Researcher: How does a nanobody grip a largely helical surface where acidic side chains and exposed backbone lie beside small nonpolar patches? That is the problem at this site on an integron gene cassette protein from Alteromonadaceae.

The target sequence is: MTERKLINELTNVCEAFKTQGNGFIWLTHQGHWRSPDVVAVFTTERQRNNALSDGWDEAFITQVTIALESIKSTPNSIRFDSEEACDKQSQGDWEKHLSKPLYH

The starting nanobody is: EVQLVESGGGVVQPGRSLRLSCAASGFTFSDRTMHWVRQAPGKGLEWIGNIGRKGKTNYNPSLKSLVTISRDDSTNTLYLQMNSLRAEDTAIYYCARRWRPGDPTPLGYWGKGTLVTVSS

Predicted structure:
């Protein structure tokens, strides 16, 4: 029930943002529905970097946060990734890619 | 201390236009993405859009044709232009900023809001 509500809310956010033509193509989530880890995926690293340089990331984070608040959920993390990075680092295997720790 | 002060609200007739302002102080305004959010009576928050430090705007798709966000970094002022106002645009309008860029936390700094009432 509540996982279904999470999927519905994230789908609405995803569809709203896909229409902007900036390289964002899909999102996914992991973890418990009350505190999910959300990953937004771009086609290329350049498109991802462009979106993060001028406020698209804050737009996406804000809409996800508001959407999840309506179902009494709060994102644990929101990350931005790309098909290009997955291809280079994880041979296109998203399960492998999303299980990797972040280095910084 | 971070301060955000909205102004320009009031009672307007349907079909008219209105420009809201947000005066910012206590931080380097030109380095931050700024947001507009509204809340209609008895409703949840609705994100209107934002404007990045390079001037790129992102809008809620449901409002995209009705609003324009701009900024003047020389006066530390954020603007919201609203056109063809309808009764459902009646709301308290807030400008806001995140605590930190890219953090999945709620918008952390808010103004007190300015009320816009669209009424014949």
């Amino acid at each position: 029930m509540t996982e279904r509500k999470l999927i519905n809310e994230l789908t609405n956010v995803c569809e709203a943002f896909k229409t902007q033509g900036n390289g964002f193509i899909w999102l996914t989530h992991q973890g418990h529905w009350r505190s999910p880890d959300v990953v937004a995926v771009f086609t290329t690293e350049r498109q991802r970097n462009n979106a993060l340089s001028d406020g698209w990331d804050e737009a996406f984070i804000t809409q996800v946060t508001i959407a999840l608040e309506s179902i009494k959920s709060t994102p644990n993390s929101i990350r931005f990734d790309s098909e290009e990075a997955c291809d280079k680092q994880s041979q296109g295997d998203w399960e492998k890619h999303l299980s990797k720790p972040l280095y910084h | 201390e971070v301060q955000l002060v909205e102004s320009g609200g009031g009672v307007v007739q349907p079909g008219r236009s209105l420009r809201l302002s947000c005066a910012a102080s206590g931080f380097t305004f030109s380095d931050r993405t700024m947001h507009w959010v509204r809340q209609a009576p008895g409703k949840g928050l609705e994100w209107i859009g934002n404007i990045g430090r390079k001037g790129k705007t992102n809008y809620n798709p449901s409002l995209k044709s009705l609003v324009t966000i701009s900024r003047d970094d020389s006066t530390n002022t954020l603007y919201l232009q609203m056109n063809s106002l309808r009764a459902e645009d009646t709301a308290i309008y807030y400008c806001a900023r995140r605590w930190r860029p890219g953090d999945p936390t709620p918008l952390g700094y808010w103004g007190k809001g300015t009320l816009v009432t669209v009424s014949s």

Modeller: The structures and binding effects here are model predictions, so experiments might show something different. Numbering runs sequentially along each chain, not by an antibody scheme.

At the start, the binder's T33 and H35 in CDR1 meet target E58, while framework W47 rests on target A59, T62 and Q63. CDR2 lies along target D54 to W56. In CDR3, R98 contacts target E58, I61 and T62.

Researcher: What happens in the first step, with R53S and P104I in the binder?

Modeller: The modelled interaction gets weaker. Binder R53 in CDR2 only grazes target D54, and P104 in CDR3 sits against target I78. The variant has no reliable pose, so I cannot separate the two effects.

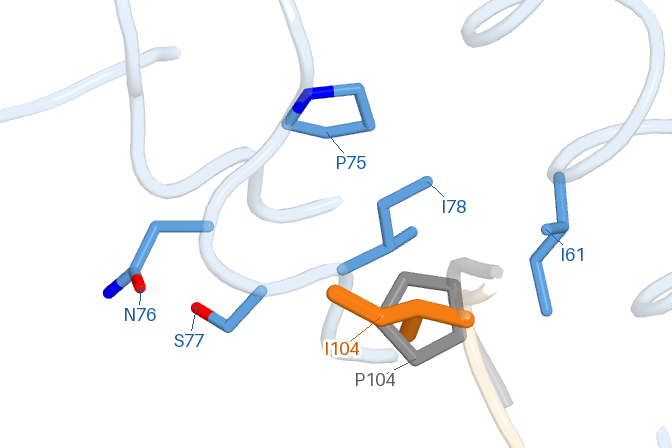
P104I is shown with the old side chain gray, the new one orange, and target I61 and P75 to I78 blue. Only one of the repeated predictions is pictured each time, with dashes for its possible hydrogen bonds; the text goes by what most predictions agree on, which may be fewer bonds.

Researcher: And R53I together with D103E?

Modeller: That pair makes the modelled interaction much weaker, with no dependable placement. The original binder residues only brush the target, R53 at D54 and D103 at I61, so their contacts do not explain so large a loss.

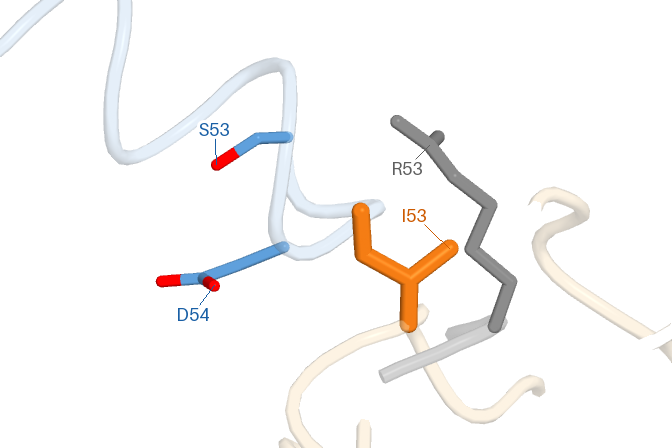
Binder R53I is shown beside target S53 and D54.

Researcher: What about G52T alone?

Modeller: The modelled interaction gets far weaker. This CDR2 glycine makes slight contact with target D54, and the threonine variant cannot be placed confidently. A branched side chain may lack room here, or the loop may need a backbone shape that glycine allows.

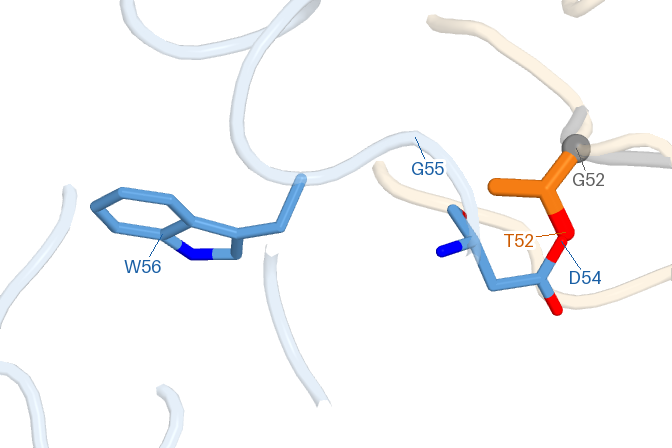
The G52T variant is laid onto the earlier design's pose, with target D54, G55 and W56.

Researcher: How does N50E fare?

Modeller: It greatly weakens the modelled interaction. Binder N50 in CDR2 hydrogen bonds to the backbone of target G55. The variant's pose is uncertain, but glutamate is longer, lacks the amide's hydrogen bond donor and would bring negative charge near target E58, any of which could hurt.

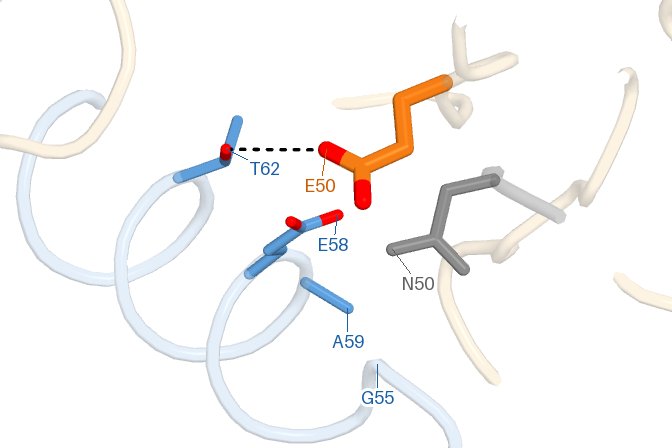
Binder N50E is shown with target G55, E58, A59 and T62.

Researcher: What does an aromatic ring do in CDR3, with P104Y?

Modeller: The modelled interaction becomes weaker. Proline lies against target I78, whereas tyrosine yields no trustworthy pose. I infer that extra bulk does not by itself improve the fit here.

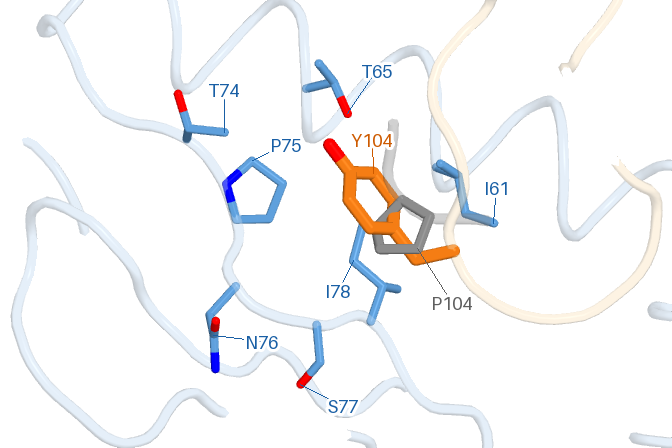
Binder P104Y is shown near target I61, T65 and T74 to I78.

Researcher: Suppose the binder takes both N50S and G55P.

Modeller: The modelled interaction is much weaker, and the pose is unresolved. Serine may be too short for the bond that binder N50 makes to the target backbone. Proline could also distort CDR2 at binder G55, which skims target D54. Either substitution might be responsible.

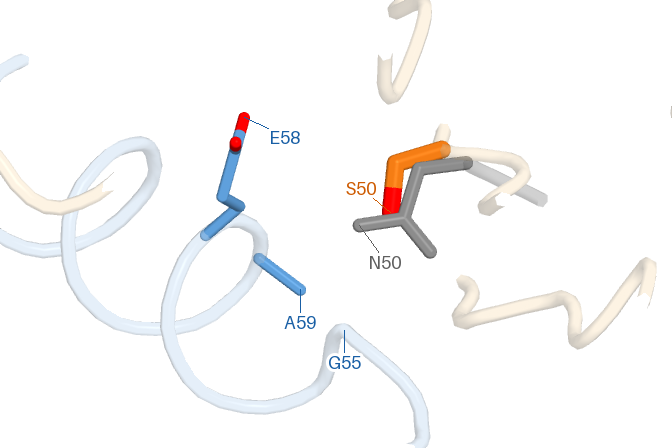
Binder N50S is shown with target G55, E58 and A59.

Researcher: What comes of G102D?

Modeller: The modelled interaction gets stronger, making this the best design so far. Binder G102 in CDR3 lightly touches target E58 and I61, while the aspartate has no lasting target contact. Elsewhere, binder R98 gains a salt bridge to target D57 and loses its hydrogen bond to target T62, and binder P104 stops packing against target I78. The benefit seems indirect, perhaps from a shift in the loop.

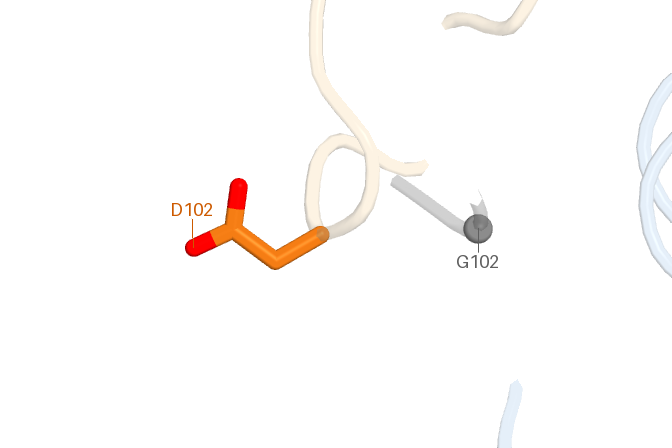
G102D is shown with the old binder laid onto the new pose and no target residue close enough to draw.

Researcher: With D102 carried forward, what does N58Y do?

Modeller: It strengthens the modelled interaction and is kept. Binder N58 in CDR2 rests against target A59. Tyrosine instead spreads across target Q20, D54, G55 and W56 and hydrogen bonds to that D54, while binder N50 picks up packing against target A59. A broad ring with a polar tip plausibly suits this mixed surface.

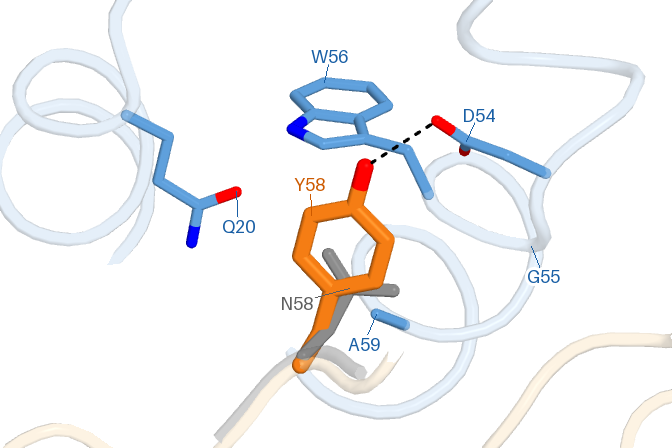
Binder N58Y is shown among target Q20, D54, G55, W56 and A59.

Researcher: On that design, what about P106R?

Modeller: The modelled interaction weakens. Binder P106 in CDR3 leans on target T65, and arginine finds no steady partner. Its long, charged side chain may be awkward to accommodate here.

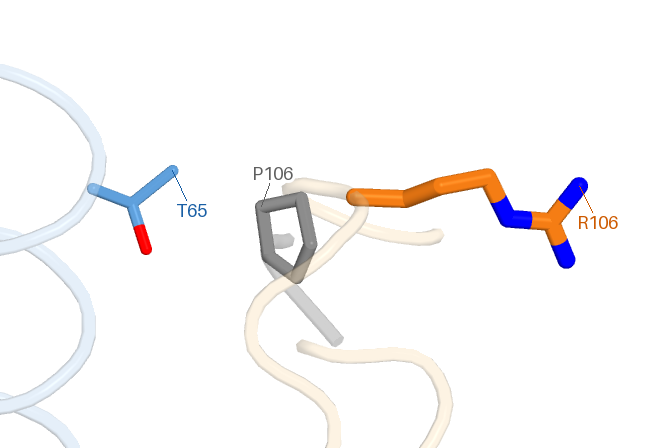
Binder P106R is shown beside target T65.

Researcher: And P106G at the same position?

Modeller: The modelled interaction stays about the same, so proline remains. Glycine hardly reaches target T65, but binder R98 gains packing against target I61 and a hydrogen bond to target T62, and binder P101 settles against target E58. Those contacts may make up for the missing ring.

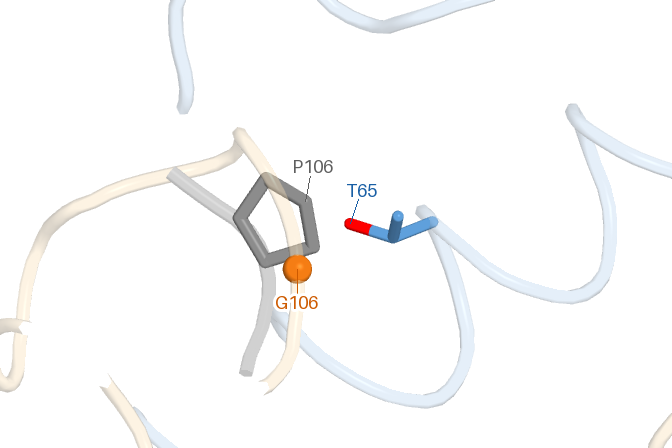
Binder P106G is shown beside target T65.

Researcher: Back in CDR2, how does G52Y compare?

Modeller: It gives a far weaker modelled interaction than the best design so far. Glycine's glancing contact with target D54 gives way to an uncertain pose. Since threonine and tyrosine both do badly, this position probably needs glycine's small size or flexibility.

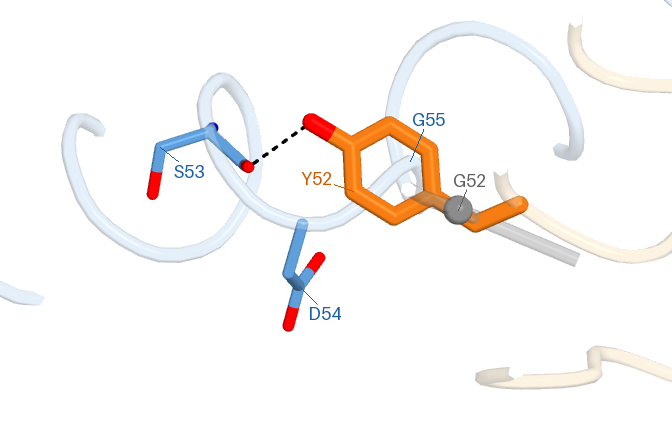
Binder G52Y is shown with target S53, D54 and G55.

Researcher: What if N50R is combined with L107K?

Modeller: The modelled interaction weakens sharply, leaving no convincing pose. Binder N50 bonds to the backbone of target G55 and lies against target A59, while L107 in CDR3 contacts target T62. Long, positive side chains may fit poorly despite the target's acidity, though this step isolates neither substitution.

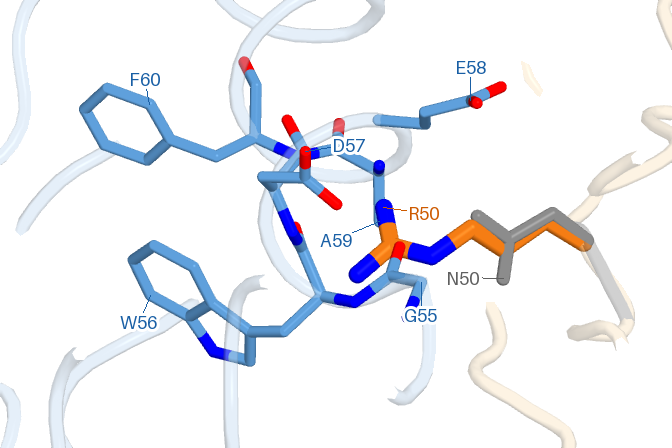
The variant with N50R is laid onto the earlier design's pose, with target G55 to F60.

Researcher: What about N50L, which is closer in size?

Modeller: Here too the modelled interaction gets much weaker. Leucine packs against target E58 and A59, but cannot make asparagine's hydrogen bond to the backbone of target G55. That suggests the polar bond matters more than filling the space.

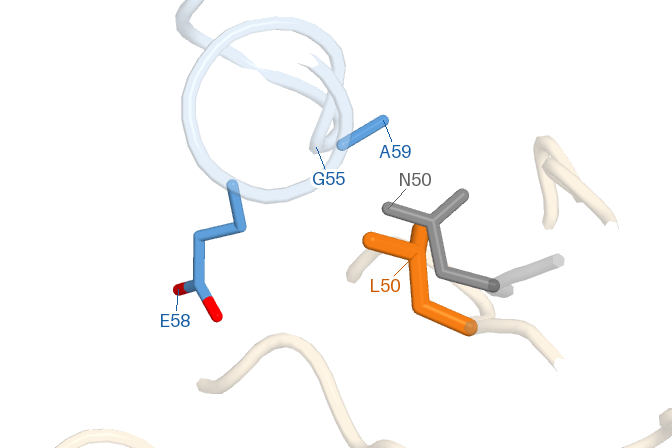
Binder N50L is shown with target G55, E58 and A59.

Researcher: How does R53K do alongside the reversal D102G?

Modeller: The modelled interaction is essentially unchanged, and the binder keeps R53 and D102. Arginine and lysine both just graze target S53. The restored glycine brushes target I61, where aspartate has no stable contact. D102 may matter less with Y58 present, or lysine may offset its loss.

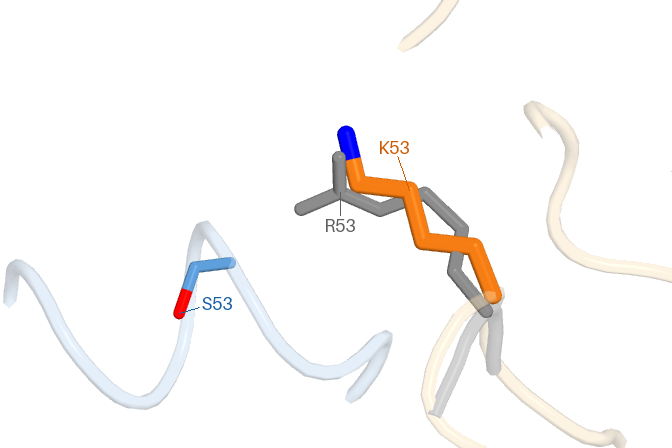
Binder R53K is shown beside target S53.

Researcher: What does W47Y do in the framework?

Modeller: The modelled interaction becomes far weaker. Tryptophan covers target A59, T62 and Q63, and the tyrosine variant has no reliable placement. The larger double ring probably fits this helical face better.

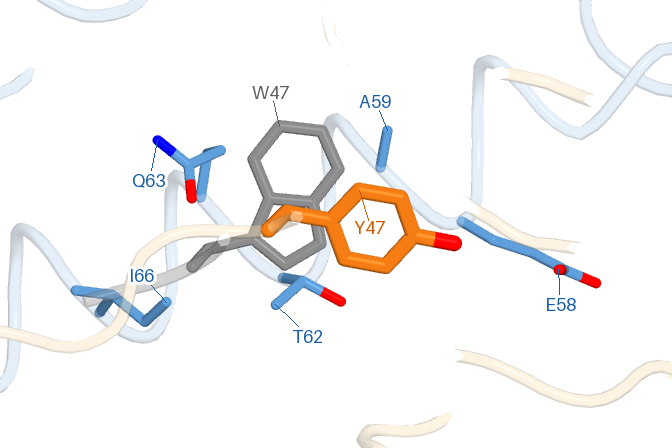
Binder W47Y is shown with target E58, A59, T62, Q63 and I66.

Researcher: And W99R with P104N, both in CDR3?

Modeller: Together they make the modelled interaction stronger, and both join the best design so far. Neither side chain at binder position 99 holds a target contact. Binder P104 by now only skims target I61 and I78, whereas asparagine packs against the former and hydrogen bonds to the latter's backbone. Binder N50 loses its packing against target A59. The new bond, which isoleucine's side chain cannot make and tyrosine may be too long for, is a plausible cause, but R99 could contribute indirectly.

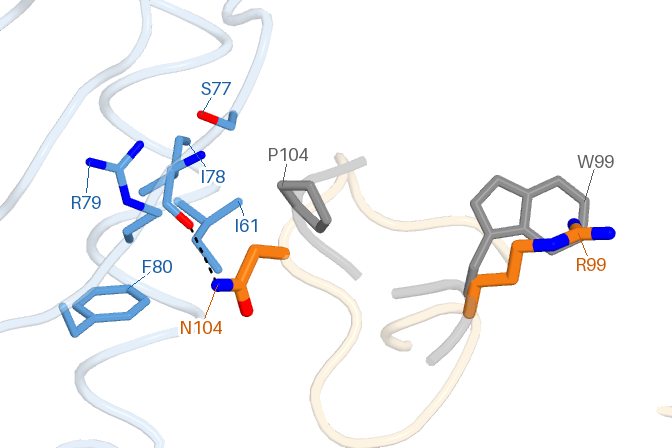
Binder P104N and W99R are shown with target I61 and S77 to F80.

Researcher: What follows from F29L in CDR1?

Modeller: The modelled interaction holds roughly level, and F29 stays. Neither side chain keeps in touch with the target, which is consistent with so little change.

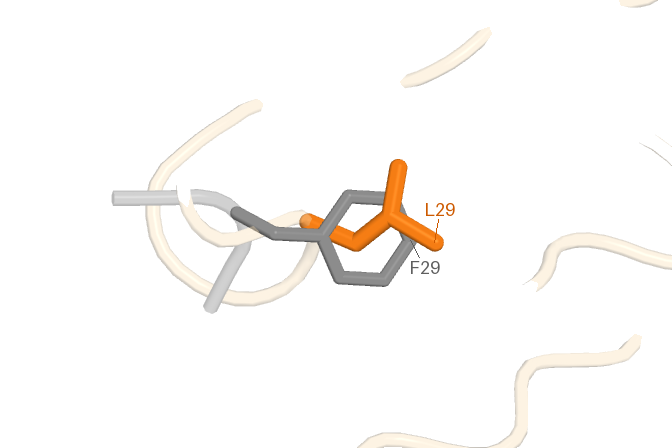
Binder F29L is shown with no target residue close enough to draw.

Researcher: What does R53S do on its own?

Modeller: It leaves the modelled interaction much as it is and is not carried forward. Binder R53 now hydrogen bonds to the backbone of target S53. Serine makes no persistent contact, while binder P61 gains packing against target A16. The arginine's bond appears dispensable in this design.

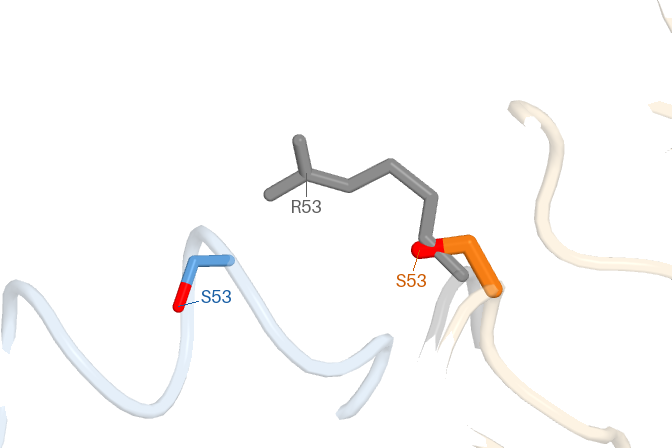
Binder R53S is shown beside target S53.

Researcher: How does W47Y fare with R99 and N104 in place?

Modeller: The modelled interaction again gets much weaker. Tyrosine contacts target A59, T62 and Q63, just as tryptophan does. Binder K56 gains a salt bridge to target D54 and binder P61 meets target A16, but binder Y58 loses its hydrogen bond to target D54. That loss or a poorer ring fit may contribute, though the contacts do not fully explain the size of the drop.

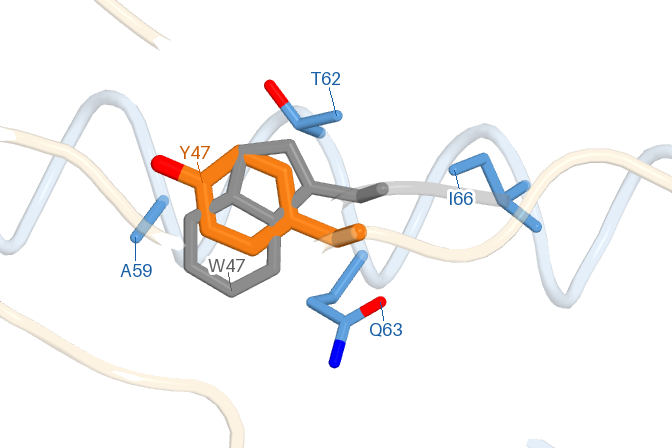
Binder W47Y is shown with target A59, T62, Q63 and I66.

Researcher: Which variant ranks highest overall?

Modeller: The one carrying N58Y, W99R, G102D and P104N. Its modelled interaction is much stronger than the starting design's, and its interface is predicted with confidence.

Its sequence is: EVQLVESGGGVVQPGRSLRLSCAASGFTFSDRTMHWVRQAPGKGLEWIGNIGRKGKTYYNPSLKSLVTISRDDSTNTLYLQMNSLRAEDTAIYYCARRRRPDDNTPLGYWGKGTLVTVSS

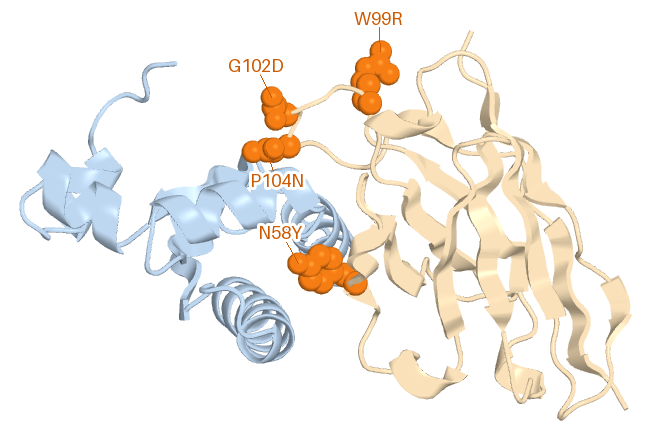
The whole final complex is shown with the target pale blue, the binder pale orange and the side chains that differ from the start as orange spheres.

Researcher: So what does this target want from a binder?

Modeller: The predictions favor aromatic packing combined with short amides that reach the target's backbone. The binder's W47 covers target A59, T62 and Q63, and its Y58 spans the patch around target D54. Its N50 bonds to the backbone of target G55, and its N104 to that of target I78, although N104's benefit is seen only together with R99.

The acidic side chains have polar partners: binder H35 hydrogen bonds to target E58, with binder T33 alongside, and binder R98 forms salt bridges with target D57 and E58. No step varies those binder positions, so their importance is inferred from contacts alone. Binder D102 may help indirectly, depending on context.

In the binder, the predictions argue against adding a side chain at G52, swapping W47 for tyrosine, replacing N50 with a charged or nonpolar residue, and placing tyrosine at 104 or arginine at 106. They favor side chains whose length and hydrogen bonding match a particular spot on the target.